User: The target is dihydrofolate reductase from a Gemmatimonadota bacterium.

Target sequence: MRFRVYIAMSLDVYIATPDGAVDWLEPFFEEDYGYESFIREISCAVMGRVTYEQVLDFGEWPYPDHDVYVLSRSAIDGLPERAFAWSEEPEALVGRLEERKLDGDCWLIGGGQTIREFERLGYVDEYEVFVMPAFLGAGIPLFPSPFPAGALQLVSVMAWENGVVRLLYGRTLAGEQDPPTDGNQ

Starting binder: QKFTKKEKRKTLMRSAKRMMKKMRRKAAKRAANGDATEETLRRSKSRMFQLLAWIIAALAAIDDDDDDDD

Co-folded model of the target and the binder:
């Protein structure tokens, strides 16, 4: 099982305006960026409790066919059939998910504090980041500060005619996954 | 200008719902014009869920600063 981040950001690394608006994404959402391929690879998701409550406010639960772990220190009444409250440390959650032998990957929805903690522990396997050809100038950053320092391995780059770029980064494993020296520059 | 996390979540949800409404109106216009193929409808649905995925991730980034679930 791989733990994966899937998110859009501005070139200056914001996800929303200072007041929280996301309609800056409007010029870019008429394109197909491969969501069906992504979601088909996902068997479960992880989100915070407040995020879960806001997702319910959209109306219909969007993940009826996925296991969803909702991070909460307290019990949650009325969870969807495949949603589970989780109150333990990230290490225990990773162990639980690996024991379940689910056929697919885990989508780390977030938030940023959860992603930071998983990254600090070396548990984030992949970052799939869509960079919009826009500056927000100010806003809510994608990554909280401080964020764990480290190097990533480029897996692939894709670009669309509208100027959107997908960056796919993987985790660098010490000693066993160092890329060979490439004289082919 | 300072915004509370509750204000940011409210603005995010409002702007997200407005964008989704625009997407639904465009899909309906295509159907009314006879441009609704099975592939076109599938692509429109995929774009909607892709946007929803990005909105939910953005929402989660707002919520971490107020979330005391540690």
């Amino acid at each position: 099982m791989r733990f994966r981040v899937y998110i859009a950001m501005s070139l200056d690394v914001y996800i929303a305006t200072p007041d929280g608006a996301v309609d800056w994404l409007e010029p870019f959402f008429e394109e197909d960026y491969g969501y069906e391929s992504f979601i088909r690879e996902i068997s479960c998701a992880v989100m915070g409790r407040v995020t879960y409550e806001q997702v319910l406010d959209f109306g219909e639960w969007p993940y009826p066919d996925h296991d969803v772990y909702v991070l909460s220190r307290s019990a949650i009444d009325g969870l969807p059939e495949r949603a589970f409250a989780w109150s333990e440390e990230p290490e225990a959650l990773v162990g639980r998910l690996e024991e379940r032998k689910l056929d697919g990957d885990c989508w780390l929805i977030g938030g940023g504090q959860t992603i930071r903690e998983f990254e600090r522990l070396g548990y984030v396997d992949e970052y799939e980041v869509f960079v919009m050809p826009a500056f927000l100038g100010a806003g809510i950053p994608l990554f909280p500060s401080p964020f764990p320092a480290g190097a990533l391995q480029l897996v692939s780059v894709m670009a669309w005619e509208n100027g959107v770029v997908r960056l796919l980064y993987g985790r660098t494993l010490a000693g066993e996954q160092d890329p060979p020296t490439d004289g082919n520059q | 200008q300072k915004f509370t996390k509750k204000e940011k979540r409210k603005t995010l949800m409002r702007s997200a719902k407005r964008m989704m409404k625009k997407m639904r109106r465009k899909a309906a216009k295509r159907a009314a014009n006879g441009d609704a193929t099975e592939e076109t409808l599938r692509r429109s649905k995929s774009r909607m869920f892709q946007l929803l995925a990005w909105i939910i991730a953005a929402l989660a980034a707002i919520d971490d600063d107020d979330d005391d679930d540690d």

All structures and outcomes here are computed predictions, not measurements.

What does the binder substitution Ser15Thr do? In helix 1, Ser15 touches target Ala21 and Asp23 and hydrogen-bonds to the Val22 backbone.

Reply: Computed binding goes up, and this variant becomes the reference. Threonine keeps those contacts, while binder Leu12 gains a backbone hydrogen bond with target Gly20. The added methyl may help seat the helix against this loop.

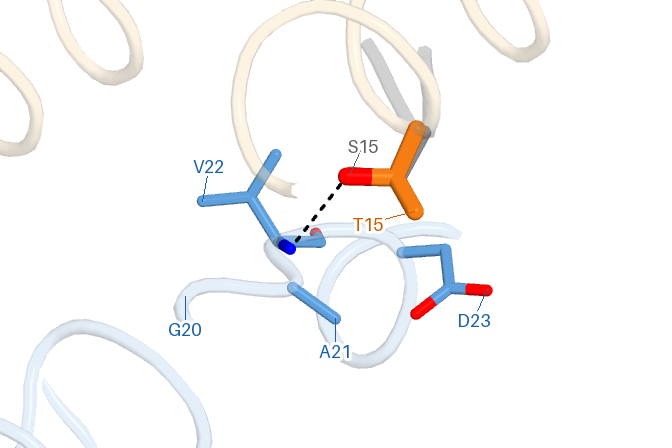
Ser15Thr beside target Gly20 to Asp23, with the old side chain gray, the new one orange and target residues blue. Throughout, dashed lines are the polar contacts of just the one model drawn; the text counts only contacts that most of the models share.

User: And Met19Arg? Met19, in helix 1, lies against target Val22, Asp23, Glu26 and Phe29.

Reply: This is a predicted loss. Arginine forms a salt bridge with target Glu26 but leaves Val22 and Asp23, and binder Met23 loses target Phe29. The charge pair probably cannot repay the lost nonpolar packing.

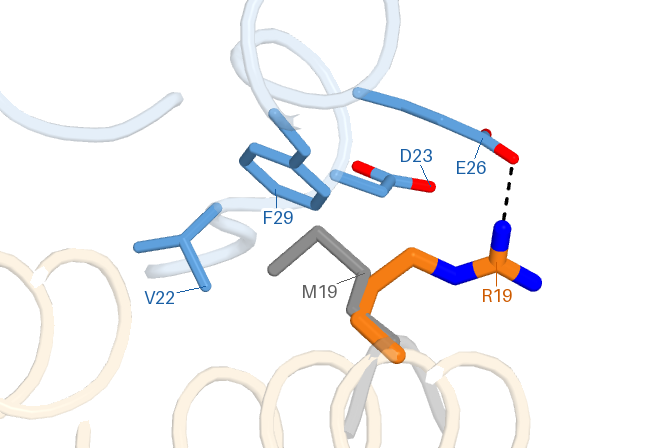
Met19Arg with target Val22, Asp23, Glu26 and Phe29.

User: What about Leu52Met, in helix 2, where leucine meets target Phe58 and Pro62?

Reply: It is predicted to be tolerated, and the reference stays. Methionine retains only target Pro62, suggesting that this position's contact with Phe58 is dispensable.

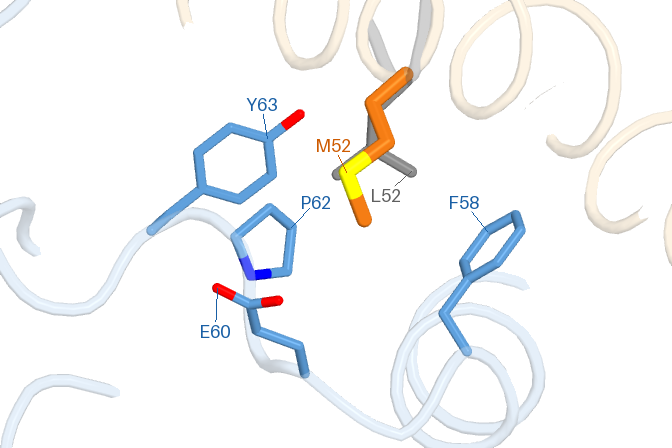
Leu52Met near target Phe58, Pro62 and Tyr63.

User: Binder Asp64 ends helix 2 against target Gly111, hydrogen-bonding to the Gly112 and Gln113 backbone. How does Asp64Ser fare?

Reply: Computed binding holds steady, so Asp64 remains. Serine merely touches target Gly112. The lost hydrogen bonds may only just offset the cost of stripping water from aspartate.

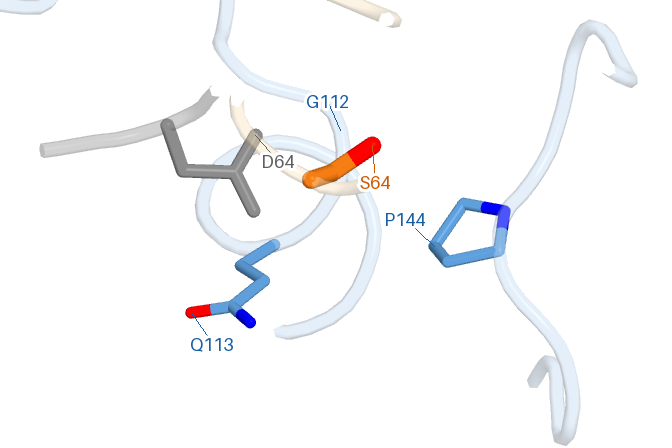
Asp64Ser near target Gly112 and Gln113, with the old binder overlaid on the new pose.

User: And Asp65Glu? This loop aspartate has no consistent target contact.

Reply: There is no clear predicted change, and it is not kept. The longer glutamate reaches target Ile140, apparently to little effect.

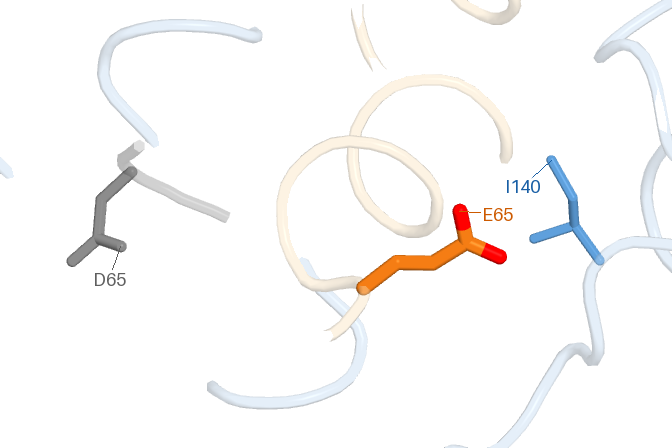
Asp65Glu beside target Ile140, with the old binder overlaid on the new pose.

User: What of Lys22Leu + Ser46Val + Asp63Asn? In helix 1, Lys22 forms a salt bridge with target Glu26. In helix 2, Ser46 touches target Glu36, and Asp63 touches target Val50.

Reply: The combination is predicted to be advantageous and becomes the reference. Leu22 gives up the salt bridge but reaches target Phe29, Val46 adds target Tyr35, and Asn63 hydrogen-bonds to target Thr51 and Gln54. Both covering aromatic rings and pairing polar groups could help, but no single substitution can be credited.

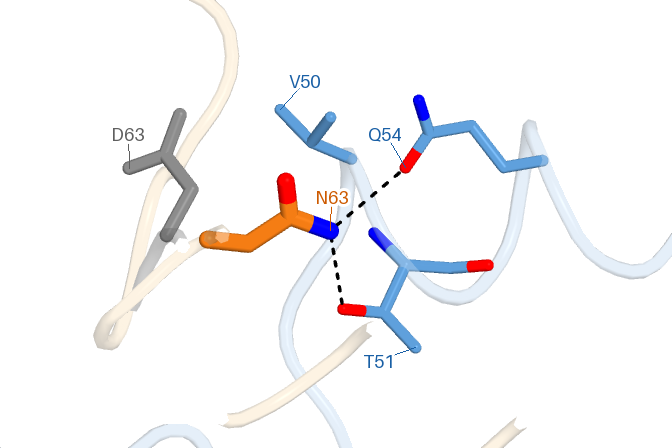
Asp63Asn with target Val50, Thr51 and Gln54.

User: How about Ala61Ile + Asp65Leu? Ala61, in helix 2, contacts target Ile15, while Asp65 grazes target Gln113.

Reply: A predicted gain makes this the new reference. Ile61 spans target Ile15 and Leu142, Leu65 rests on target Ile140, and binder Asp64 adds a hydrogen bond to the target Thr114 backbone. The two aliphatic side chains probably cover this hydrophobic patch more fully.

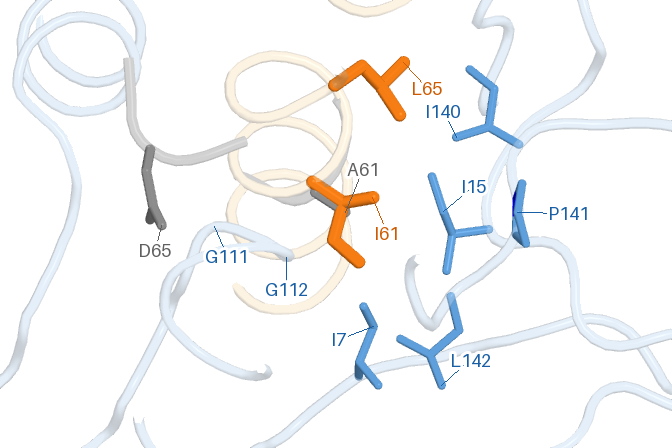
Ala61Ile + Asp65Leu among target Ile15, Ile140 and Leu142.

User: And Met19Leu + Asn63Asp + Leu65Ala? Met19 now also touches target Leu25, Asn63 bonds to target Thr51 and Gln54, and Leu65 meets target Ile140.

Reply: Computed binding is about level, leaving the reference in place. Leu19 loses target Leu25, Asp63 still bonds to target Thr51, and Ala65 leaves target Ile140. This hints that binder Asn63 and Leu65 are not essential to the earlier gains.

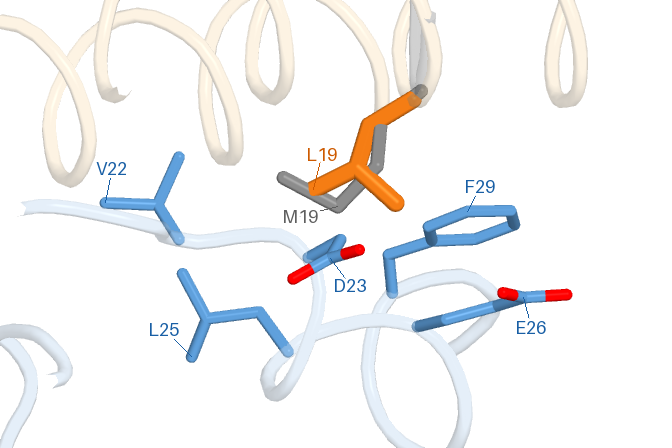
Met19Leu with target Val22, Leu25 and Phe29.

User: What about Leu12Phe + Met19Leu? Leu12, in helix 1, touches target Val22 and shares a backbone bond with Gly20. Met19 covers the target patch from Val22 to Phe29.

Reply: The pair is predicted to be tolerated but is not adopted. Phe12 adds packing against target Gly20, while Leu19 again misses target Leu25. The effects could be small or could cancel.

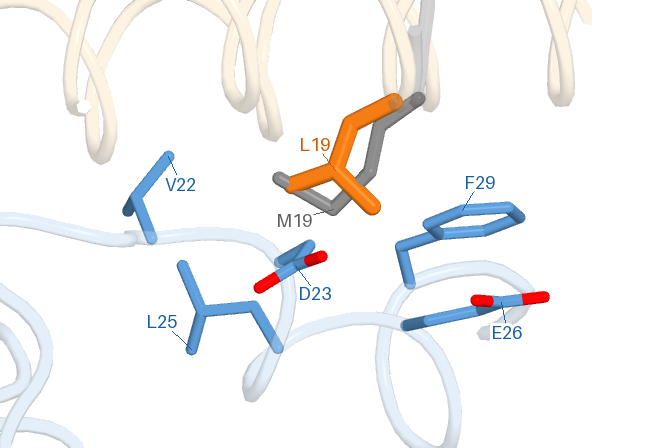
Met19Leu facing target Val22, Asp23, Leu25, Glu26 and Phe29.

User: Then Met19Leu alone, on that same patch?

Reply: Computed binding hardly moves, and Met19 stays. Leucine holds target Val22, Asp23, Glu26 and Phe29. Given the arginine result, nonpolar character seems to matter more than reaching target Leu25.

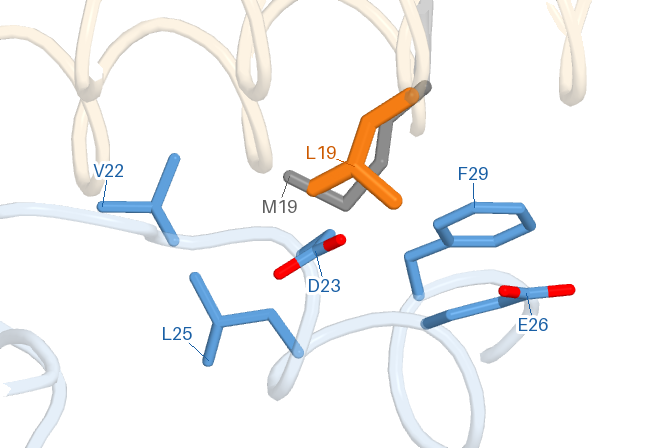
Met19Leu beside target Val22, Leu25, Glu26 and Phe29.

User: And Leu12Phe alone, where leucine meets target Gly20 and Val22?

Reply: It too is neutral in prediction and is not kept, which argues against cancellation. Phenylalanine preserves the backbone bond and the target Val22 contact, so there appears to be room for a ring but no reward.

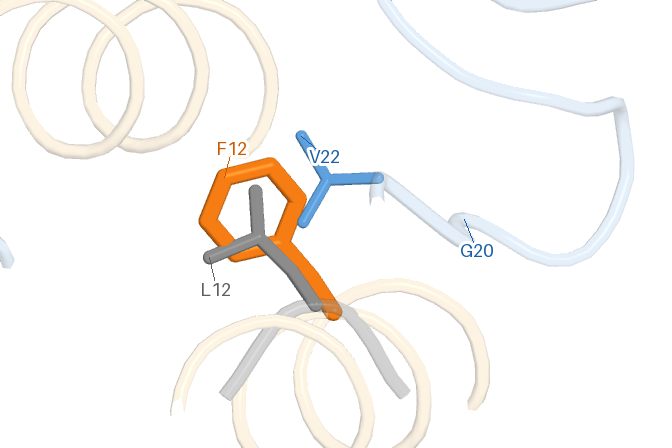
Leu12Phe with target Gly20 and Val22.

User: What does Arg9Gln + Thr11Ile + Gln50Tyr do? In helix 1, Arg9 touches target Val50, and Thr11 lies along target Asp19 to Ala21, hydrogen-bonding to the Asp19 backbone. In helix 2, Gln50 bonds to the backbone of target Glu31 and Tyr33.

Reply: Computed binding goes down. Gln9 only brushes the target, and Ile11 lacks the hydroxyl for threonine's bond. Tyr50 packs more widely but trades the bond to target Tyr33 for one to Phe29. Disturbed backbone bonding may be responsible, though the substitutions are not separated.

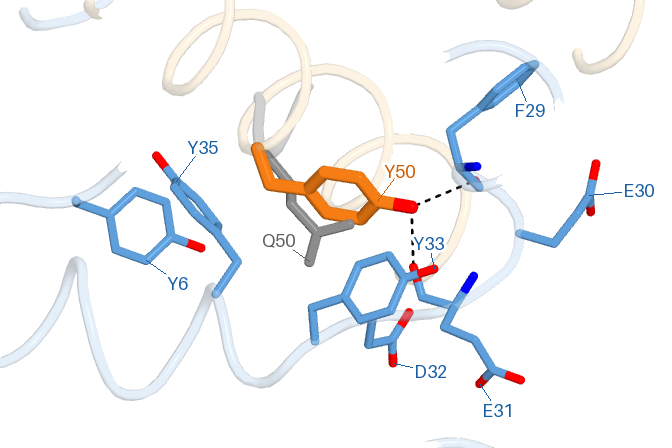
Gln50Tyr among target Phe29, Glu31, Tyr33 and Tyr35.

User: And Leu12Gln + Gln50Tyr + Ala60Ser? Leu12 meets target Gly20 and Val22, Gln50 bonds to target Glu31 and Tyr33, and Ala60, in helix 2, sits against target Ile109 and Gly110.

Reply: This variant is predicted to be severely damaging. Gln12 abandons leucine's contacts for a hydrogen bond to target Gln54, Tyr50 makes no backbone bonds, and Ser60 bonds to the target Gly111 backbone. Loosening two target loops at once plausibly outweighs the new bonds, but blame cannot be assigned individually.

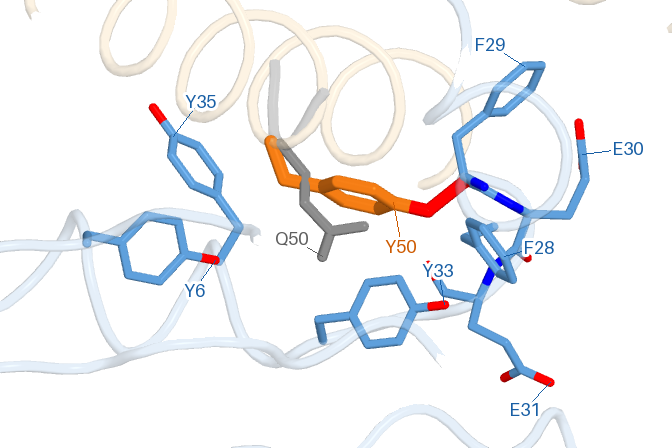
Gln50Tyr near target Glu31, Tyr33 and Tyr35.

User: How about Arg9Gln + Thr15Ser + Lys26Arg, all in helix 1? Arg9 touches target Val50, Thr15 lies along target Ala21 to Asp23, and Lys26 pairs with target Glu30.

Reply: Neither gain nor loss is predicted, so the reference stands. Gln9 makes only glancing contact, Ser15 keeps its bond to target Val22, and Arg26 forms salt bridges with target Glu26 and Glu30. The contacts do not settle why undoing Ser15Thr carries no evident cost here.

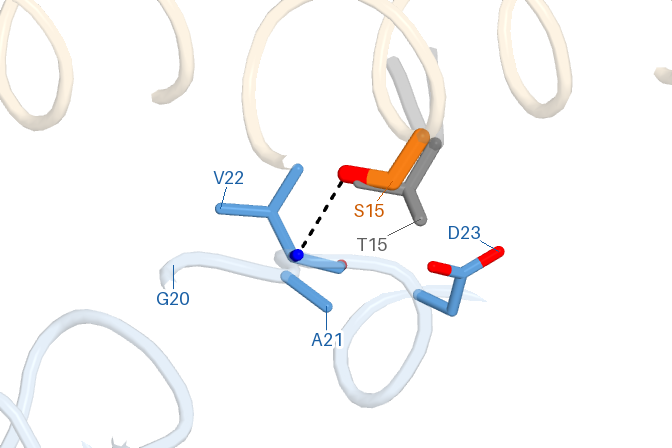
Thr15Ser beside target Gly20 to Asp23.

User: And Lys26Arg alone, where lysine pairs with target Glu30?

Reply: Computed binding is essentially unchanged, and Lys26 stays. Arginine here bridges only to target Glu30, so either positive side chain seems adequate.

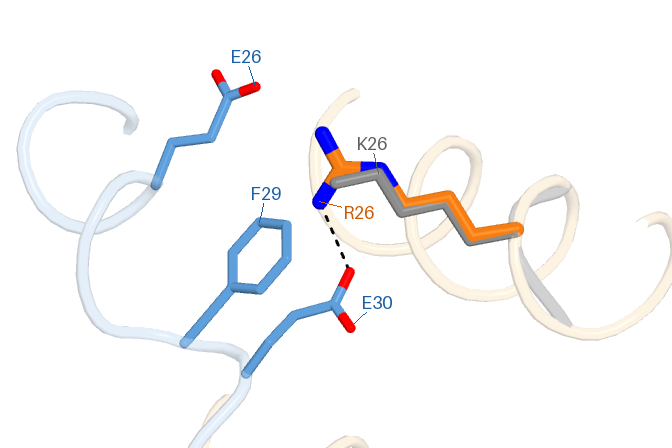
Lys26Arg with target Glu26, Phe29 and Glu30.

User: Which design is best overall, and what does this target want?

Reply: The best carries Ser15Thr + Lys22Leu + Ser46Val + Ala61Ile + Asp63Asn + Asp65Leu, a large predicted gain over the start, with a confidently modelled interface.

Final binder: QKFTKKEKRKTLMRTAKRMMKLMRRKAAKRAANGDATEETLRRSKVRMFQLLAWIIAALAIINDLDDDDD

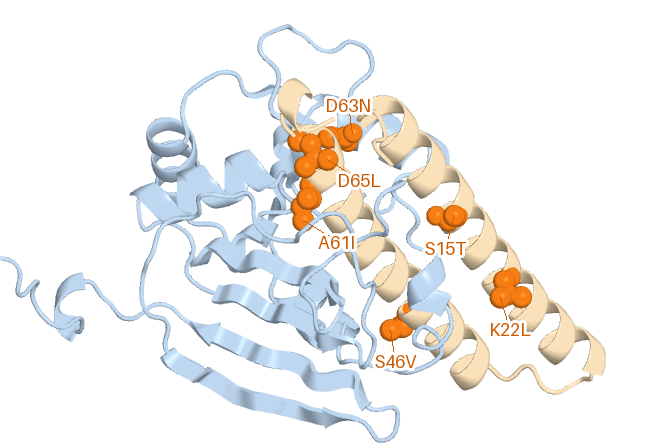
The final complex, with the target pale blue, the binder pale orange and side chains that differ from the start as orange spheres.

In the model, binder Trp54 and Ile56 sit among the target's aromatic and aliphatic residues, though no variant tests them. Around that core, the predictions favor threonine at binder position 15, methionine or leucine at 19, and leucine or phenylalanine at 12. They also favor, as groups, Leu22 and Val46 against target aromatic rings together with Asn63, and Ile61 with Leu65 on the patch around target Ile15 and Ile140. Binder positions 26, 52, 64 and 65 allow some variation.

The predictions disfavor arginine at binder position 19. Less certainly, because these changes come only in combinations, they favor keeping Thr11 and Gln50 to hydrogen-bond with the target backbone, and avoiding polar replacements at 12 and 60.